Designing a minibinder against bacterial Glcg protein

Target, Glcg protein: MSAFVANSKRLTLAGAKKMMDAAISQAEAAGYAIAVAIVDAGGHPVLVQRMDGGRFHTVHSSTTKAICAASNKRPTTAKGAAGQSLDTMHALGLALAAGPERWTAMEGGYPIIIDGECVGGVGVSGATWDLDDRYAREAVEAIGAGWKIDNA

Starting binder: GRYRFKSKEEAEEFLLKLMKKFAKKIDKLFKKYKESGDSGDAEEEYFLYFVASARLLQRFQRQALEGSDLSVSLEVYNEAMAILNS

Structure prediction before any mutation:
Amino acid sequence: MSAFVANSKRLTLAGAKKMMDAAISQAEAAGYAIAVAIVDAGGHPVLVQRMDGGRFHTVHSSTTKAICAASNKRPTTAKGAAGQSLDTMHALGLALAAGPERWTAMEGGYPIIIDGECVGGVGVSGATWDLDDRYAREAVEAIGAGWKIDNA
Amino acid sequence: GRYRFKSKEEAEEFLLKLMKKFAKKIDKLFKKYKESGDSGDAEEEYFLYFVASARLLQRFQRQALEGSDLSVSLEVYNEAMAILNS
Repeated sequence: MSAFVANSKRLTLAGAKKMMDAAISQAEAAGYAIAVAIVDAGGHPVLVQRMDGGRFHTVHSSTTKAICAASNKRPTTAKGAAGQSLDTMHALGLALAAGPERWTAMEGGYPIIIDGECVGGVGVSGATWDLDDRYAREAVEAIGAGWKIDNA
Repeated sequence: GRYRFKSKEEAEEFLLKLMKKFAKKIDKLFKKYKESGDSGDAEEEYFLYFVASARLLQRFQRQALEGSDLSVSLEVYNEAMAILNS
């Protein structure tokens, strides 16, 4: 491989479907109507589903969470890299720079990390903020992937 | 028509004031979202306001600061003034 290109892993539709089914099953069992978005490493949708009864904005917020997580290679959060609360002026600056469709401080987005490589992101909206977070995390784990760049 | 700023510094100062005003309300809406535990109305209010805020800021920056004449459309200016006067 030359110094100008590298091999990379690609998320398959089969992997996306398994993650999707995991998230939807949990929300269904808990009585929530969620939307789930799964994007590749470039932030392009691979699979998006909204449960019957889900609010329309959750398609957009889940997609933004997925893109943000894939880009940052970290779960979406209002906290900075050291765990402190992210200043709102700083959050606006990030959203202005990335575009409001590609960055969010809302929990519920997780990167999909395999062998130290981010292959995409999952975003969940429509339950509570902590359940959205859990469903996204567990969806990534459903295919044996991690979400921490050092321990994926 | 258009509103024209006298200098780059004036336009940048106006942008900063607008960002501070948005940040204050966004902070309140985010706290409400986190405290409510409700993914419905509070989440929607926060998300839509945040997105609308970021888009107005992008339009302002593109028009006044990336353009050649330090001006914005009256639509952008009037929206921004409504926020600053709220």

The structures and binding effects described here, however plausible, are computed rather than measured.

1. Problem: The template, meaning the best binder so far, is initially the starting sequence. Its Ile26 rests against target Thr88 and Leu92, and its Tyr33 against target Met106 and Trp129. Its Glu43 hydrogen-bonds to target His57 and forms a salt bridge with Lys65. If you tried I26M, Y33T and E43N together, what outcome would you anticipate? Solution: A large predicted decline, with no reliable bound structure. Losing an aromatic ring and a charge pair could each contribute. The template stays.

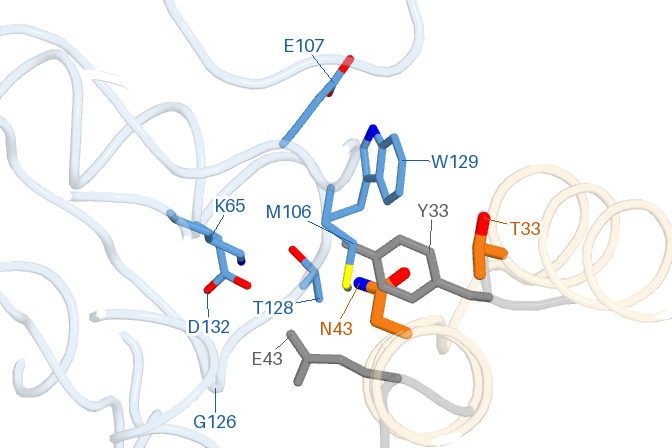
Binder replacements E43N and Y33T near target Lys65, Met106 and Trp129, with old side chains gray, new ones orange and target residues blue. Here and below, any dashes link polar atoms that lie close in one sampled model; the text follows the consensus of the predictions, so the two can differ.

2. Problem: Binder Leu16, in helix 1, grazes target Met89. Binder Glu44, in helix 2, pairs with target Arg55 and leans on His57. Predict how L16F with E44Q shifts affinity. Solution: In neither direction; modelled affinity is about unchanged and the template stays. Phe16 settles against target Met89, while Gln44 keeps the His57 contact and hydrogen-bonds to target Arg55. A neutral amide of glutamate's length may be an adequate substitute.

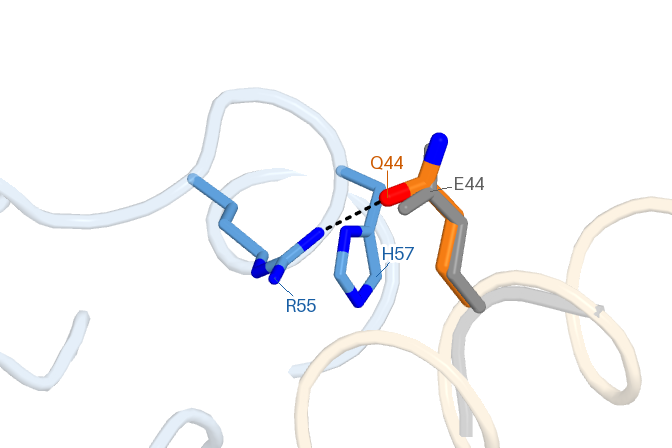
Binder replacement E44Q beside target Arg55 and His57.

3. Problem: Along helix 2, binder Glu44 pairs with target Arg55. Binder Phe47 covers target His60, Ser61 and Met106, and binder Phe50 meets target Ala91, Leu92, Ala95 and Trp103. Tag the E44V, F47I, F50L mutant as better, worse or tie. Solution: Predicted far worse, so the template stays. No dependable complex emerges. Smaller aliphatic groups probably cannot fill the space of two rings, though the lost charge may also matter.

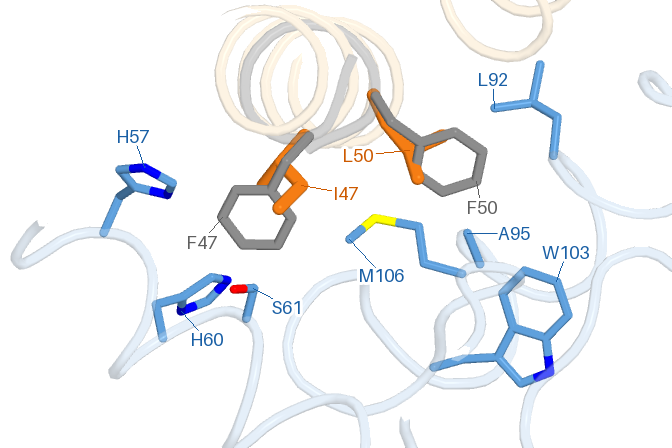
Binder replacements F47I and F50L among target His60, Ser61, Leu92, Trp103 and Met106.

4. Problem: Binder Tyr33 lies against target Met106 and Trp129, and binder Phe50 occupies the nonpolar patch around target Leu92 and Trp103. What would you anticipate from Y33Q with F50Y? Solution: A steep predicted decline, with the binder's placement uncertain. Glutamine gives up a broad aromatic surface, and tyrosine may push a hydroxyl into greasy surroundings. Either could be responsible. The template is kept.

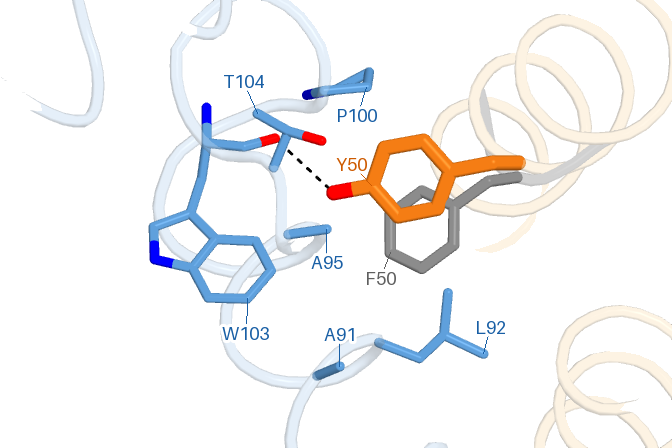
Binder replacement F50Y near target Ala91, Leu92, Ala95 and Trp103.

5. Problem: In helix 1, binder Asp27 brushes target Thr88 and binder Phe30 rests on target Ala78. Which way do D27E and F30Q move affinity? Solution: Neither way appreciably, by prediction, so the template stands. The longer Glu27 hydrogen-bonds to target Thr88, but Gln30 hardly reaches Ala78, and binder Phe50 loses target Trp103. Gains and losses may cancel.

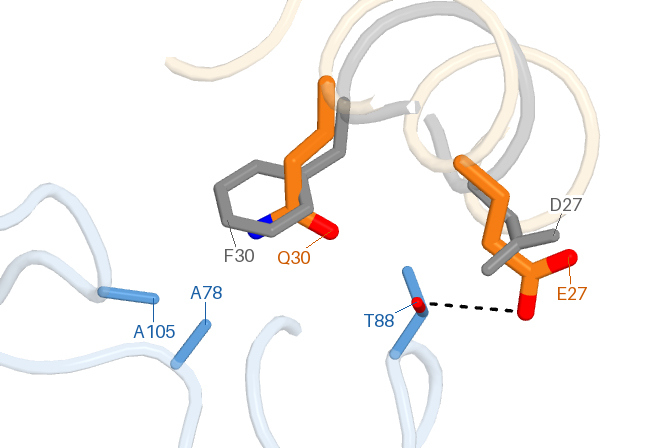
Binder replacements D27E and F30Q near target Ala78, Thr88 and Ala105.

6. Problem: Binder Met19 touches target Met89, binder Ala23 sits against target Thr88 and Met89, and binder Glu43 engages target His57 and Lys65. Is the M19V, A23L, E43H mutant better, worse or a tie? Solution: Much worse in the model, which finds no convincing arrangement. Leucine may crowd a spot suited to alanine, and histidine is a poor partner for lysine. Neither effect is isolated, and the template stays.

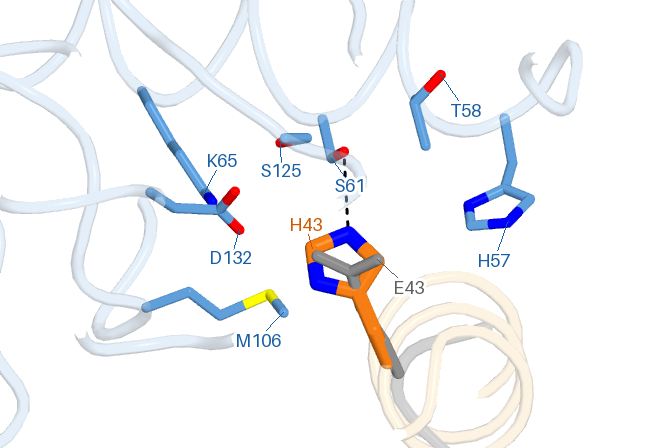
Binder replacement E43H near target His57, Lys65 and Asp132.

7. Problem: In helix 2, binder Leu57 contacts target Leu92. Binder Gln58 rests on target Leu96 and hydrogen-bonds to its backbone, while binder Gln61 only skims it. What would you expect from L57V, Q58L and Q61W? Solution: A predicted decline, leaving the template in place. Val57 shifts to target Leu96, Leu58 loses the hydrogen bond and most of its contact, and Trp61 finds no lasting partner. The added hydrophobic surface seems to go largely unused.

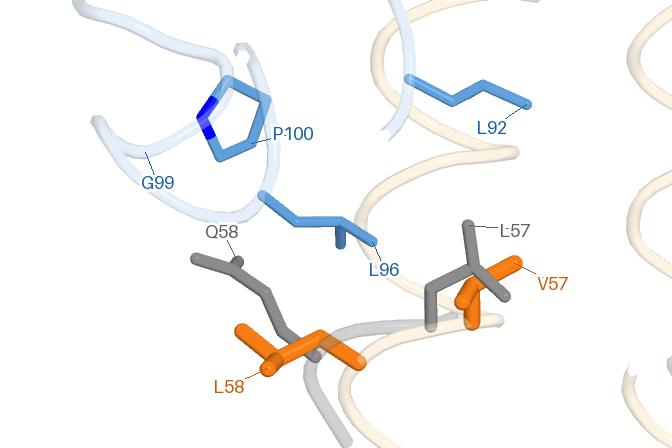
Binder replacements Q58L and L57V near target Leu92 and Leu96.

8. Problem: Binder Asp41 and Glu44 both form salt bridges with target Arg55. Predict the direction in which D41N with E44S shifts affinity. Solution: Downward; modelled affinity drops and the template stays. Asn41 hydrogen-bonds to target Arg55, and Ser44 to target His57. These neutral bonds apparently cannot make up for removing both negative charges beside the arginine.

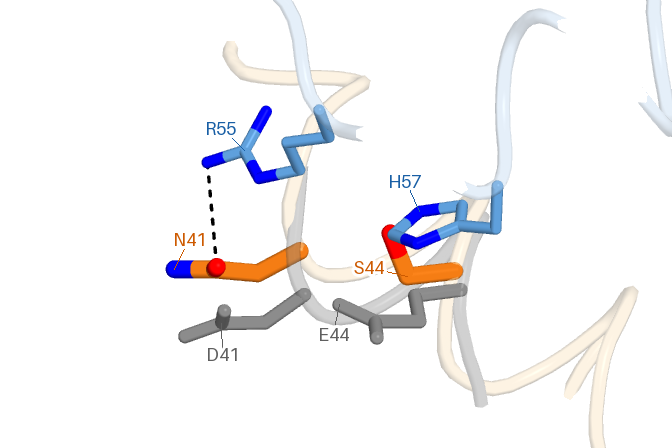
Binder replacements E44S and D41N beside target Arg55 and His57.

9. Problem: Binder Gly37, in the loop between helices 1 and 2, just reaches target Thr128. Binder Phe47 covers target His60, Ser61 and Met106. Tag the G37D, F47Y mutant as better, worse or tie. Solution: Predicted better, and it becomes the template. Tyr47 keeps the ring's contacts and adds target His57, whereas Asp37 has no consistent partner. Tyrosine may suit this partly polar site, but the two replacements share the credit.

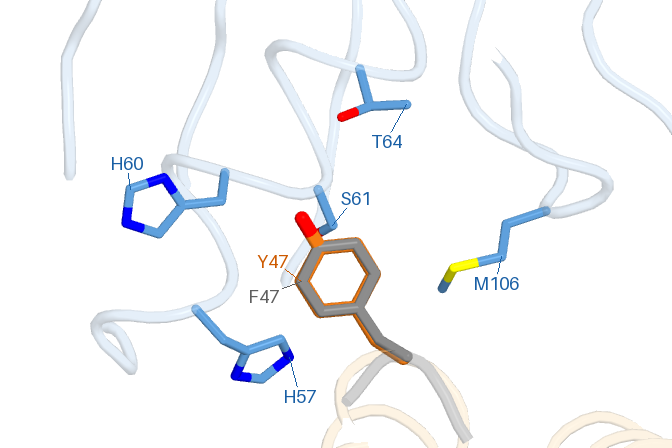
Binder replacement F47Y among target His57, His60, Ser61, Thr64 and Met106.

10. Problem: Binder Lys34 pairs with target Glu107 and lies along Trp129, with a backbone hydrogen bond to it. Binder Val51 touches target Pro100, and binder Gln61 skims target Leu96. What would you anticipate from K34R, V51E and Q61Y? Solution: A predicted decline, so the template holds. Arg34 preserves lysine's interactions, Glu51 still meets Pro100, and Tyr61 makes no persistent contact. The contacts explain little, although a charge against nonpolar proline may be costly.

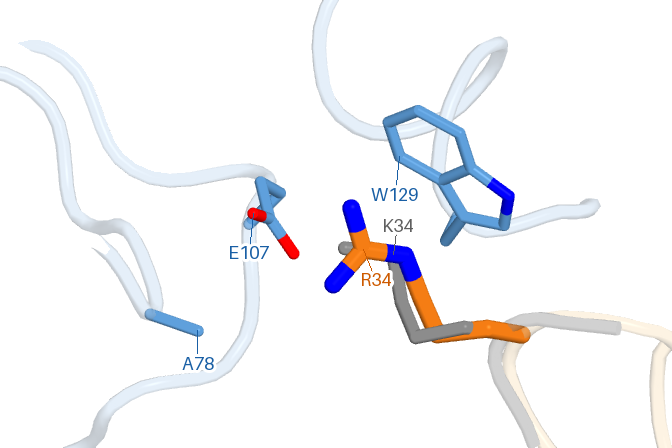
Binder replacement K34R near target Ala78, Glu107 and Trp129.

11. Problem: Binder Phe22 grazes target Leu92. In the loop, binder Ser39 touches target Thr128 and hydrogen-bonds to the Ala127 backbone. Binder Tyr47 spans target His57, His60, Ser61 and Met106. Which way do F22M, S39T and Y47P shift affinity? Solution: Sharply downward by prediction, with no trustworthy docked structure. Proline is the chief suspect, since it removes the ring and tends to break helices. The template stays.

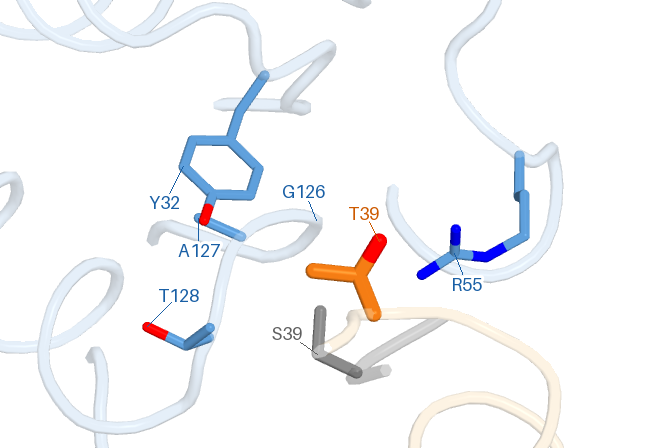
Binder replacement S39T near target Gly126, Ala127 and Thr128.

12. Problem: Binder Met19 rests on target Met89, and the binder's own Arg55 lightly touches target Pro100 and Glu101. Is M19L with R55W better, worse or a tie? Solution: Predicted worse, and the template is retained. Leu19 reaches target Leu92 as well as Met89, and Trp55 lies against Pro100 and Glu101. These extra contacts do not account for the decline.

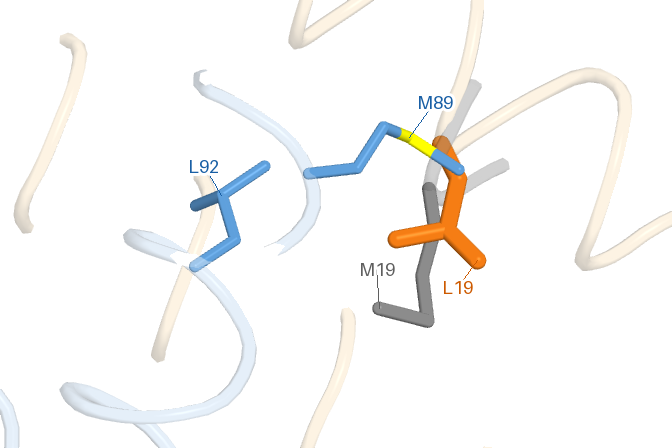
Binder replacement M19L beside target Met89 and Leu92.

13. Problem: Binder Phe30 meets target Ala78, while binder Glu44 pairs with target Arg55 and leans on His57. If you tried F30M with E44D, what would you anticipate? Solution: A predicted decline; the template stays. Met30 adds target Ala105 and Asp44 keeps the salt bridge, but binder residues 44 and 47 both lose target His57. Given the earlier tie with glutamine, reach may matter at position 44 as well as charge.

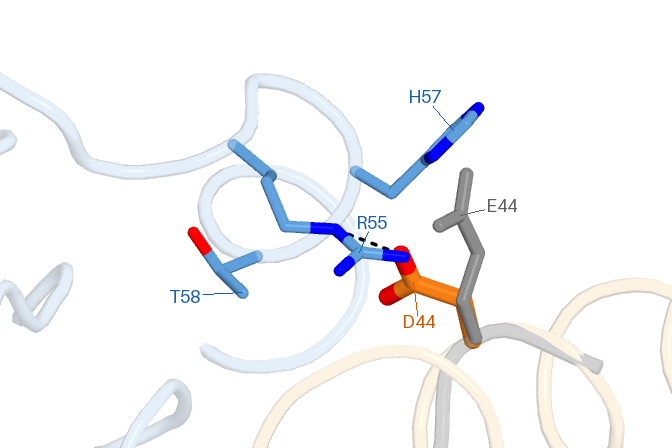
Binder replacement E44D near target Arg55, His57 and Thr58.

14. Problem: In helix 2, binder Asp41 forms a salt bridge with target Arg55, and binder Ala54 touches target Pro100. Predict how D41E with A54V shifts affinity. Solution: Upward; modelled affinity rises and this mutant becomes the template. Val54 contacts target Ala95, Leu96 and Pro100, while Glu41 only brushes target Arg55 and binder Leu57 leaves target Leu92. Fuller occupation of a nonpolar hollow by valine is the likelier cause, though it is not tested alone.

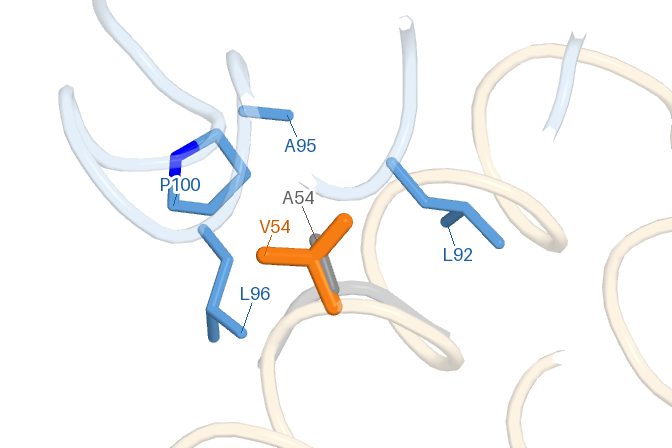
Binder replacement A54V among target Leu92, Ala95, Leu96 and Pro100.

15. Problem: Binder Lys20 lies on target Met89, binder Phe22 grazes target Leu92, and binder Ser39 hydrogen-bonds to the backbone of target Ala127. Tag the K20R, F22M, S39G mutant as better, worse or tie. Solution: Predicted better, and all three replacements enter the template. Arg20 and Met22 behave like their predecessors. Gly39 gives up the hydrogen bond, but binder Asp37 now hydrogen-bonds to target Tyr32 and rests against Thr128. Glycine may let the loop settle more favorably.

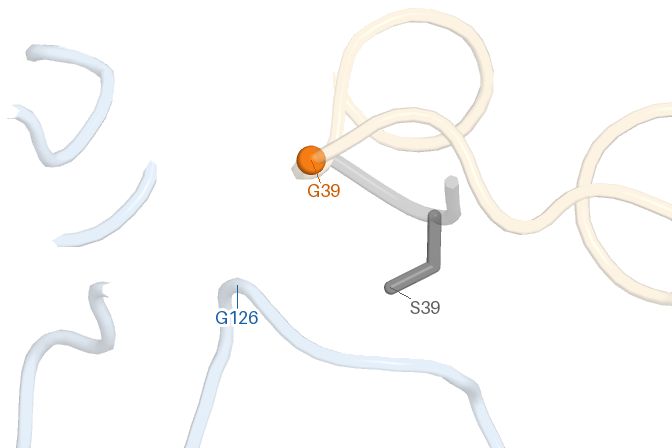
Binder replacement S39G near target Gly126, with the old binder overlaid on the new pose.

16. Problem: Binder Met22 has only a glancing contact with target Leu92, and binder Arg55 now forms a salt bridge with target Glu101. What would you expect from M22L with R55L? Solution: Essentially no predicted change, so the template stands. Leu22 remains marginal, and Leu55 trades the salt bridge for contact with target Pro100. That charge pair appears replaceable.

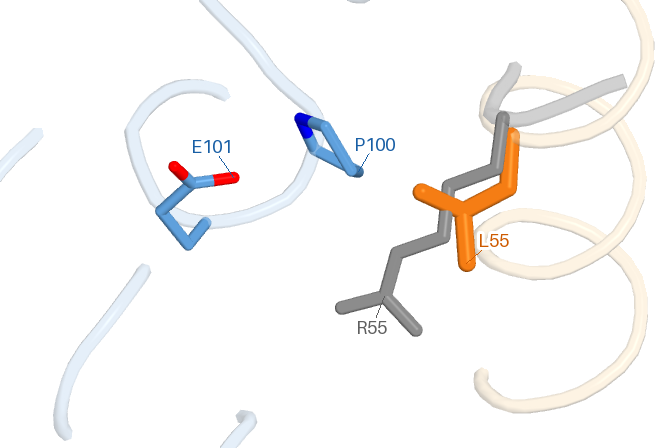
Binder replacement R55L beside target Pro100 and Glu101.

17. Problem: Binder Lys34 engages target Glu107 and Trp129. Binder Tyr47, besides its ring contacts, now hydrogen-bonds to target Thr64. Which way do K34R and Y47F move affinity? Solution: Neither; computed affinity is about level and the template stays. Arg34 keeps the salt bridge but loses the backbone bond. Phe47 touches Thr64 without bonding and leaves target His57, while binder Tyr33 gains hydrogen bonds to target Glu107. The ring at 47 probably matters more than its hydroxyl.

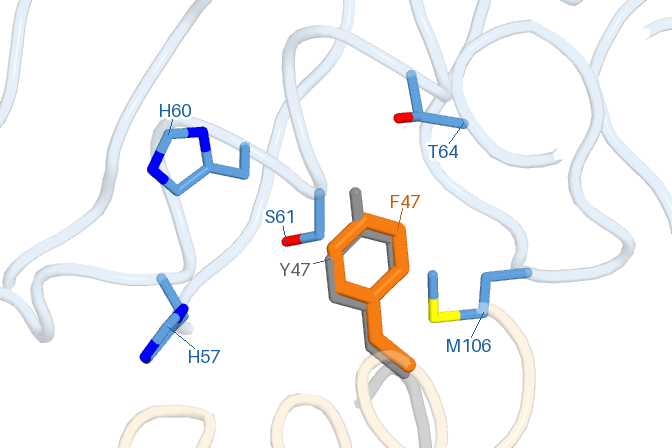
Binder replacement Y47F among target His57, His60, Ser61, Thr64 and Met106.

18. Problem: Binder Met19 contacts target Met89 and Leu92, and binder Gln58 rests on target Leu96. Is M19Q with Q58I better, worse or a tie? Solution: A predicted tie, and the template is kept. Gln19 retains Met89 but loses Leu92, and Ile58 still meets Leu96. Both positions seem to accept polar or nonpolar groups, unless opposing effects cancel.

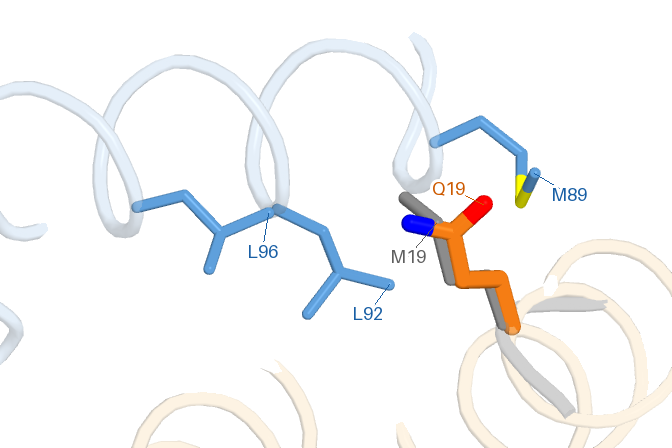
Binder replacements at the interface are illustrated by M19Q, near target Met89, Leu92 and Leu96.

The best design is mutant 15, carrying K20R, F22M, G37D, S39G, D41E, F47Y and A54V. Its modelled interface is confident, and it is predicted to bind far better than the start.

Final binder: GRYRFKSKEEAEEFLLKLMRKMAKKIDKLFKKYKESDDGGEAEEEYYLYFVASVRLLQRFQRQALEGSDLSVSLEVYNEAMAILNS

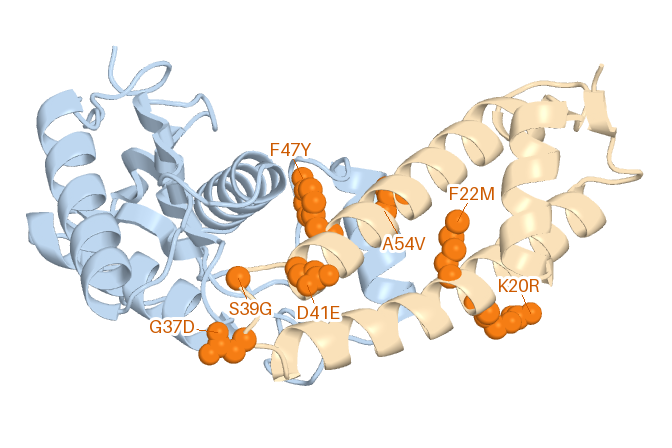
The whole final complex, with the target pale blue, the binder pale orange and side chains that differ from the start as orange spheres.

For this target, the predictions favor three aromatic anchors on the binder: Tyr33 against target Met106 and Trp129, tyrosine or phenylalanine at 47 against target His60, Ser61 and Met106, and Phe50 against target Leu92, Ala95 and Trp103. They also favor compact nonpolar groups, with binder Val51 and Val54 around target Pro100, and binder Ala23 and Ile26 by target Thr88.

Among polar positions, the models prefer binder Glu43 facing target Lys65 and His57, glutamate or glutamine at 44 reaching target Arg55 and His57, and lysine or arginine at 34 beside target Glu107. In the loop, binder Gly39 accompanies Asp37 bonding to target Tyr32.

The predictions argue against removing the anchor rings, putting proline in helix 2, shortening residue 44, neutralizing both 41 and 44, or adding aromatic bulk at 61. Since every mutant combines replacements, each single-position preference remains an inference.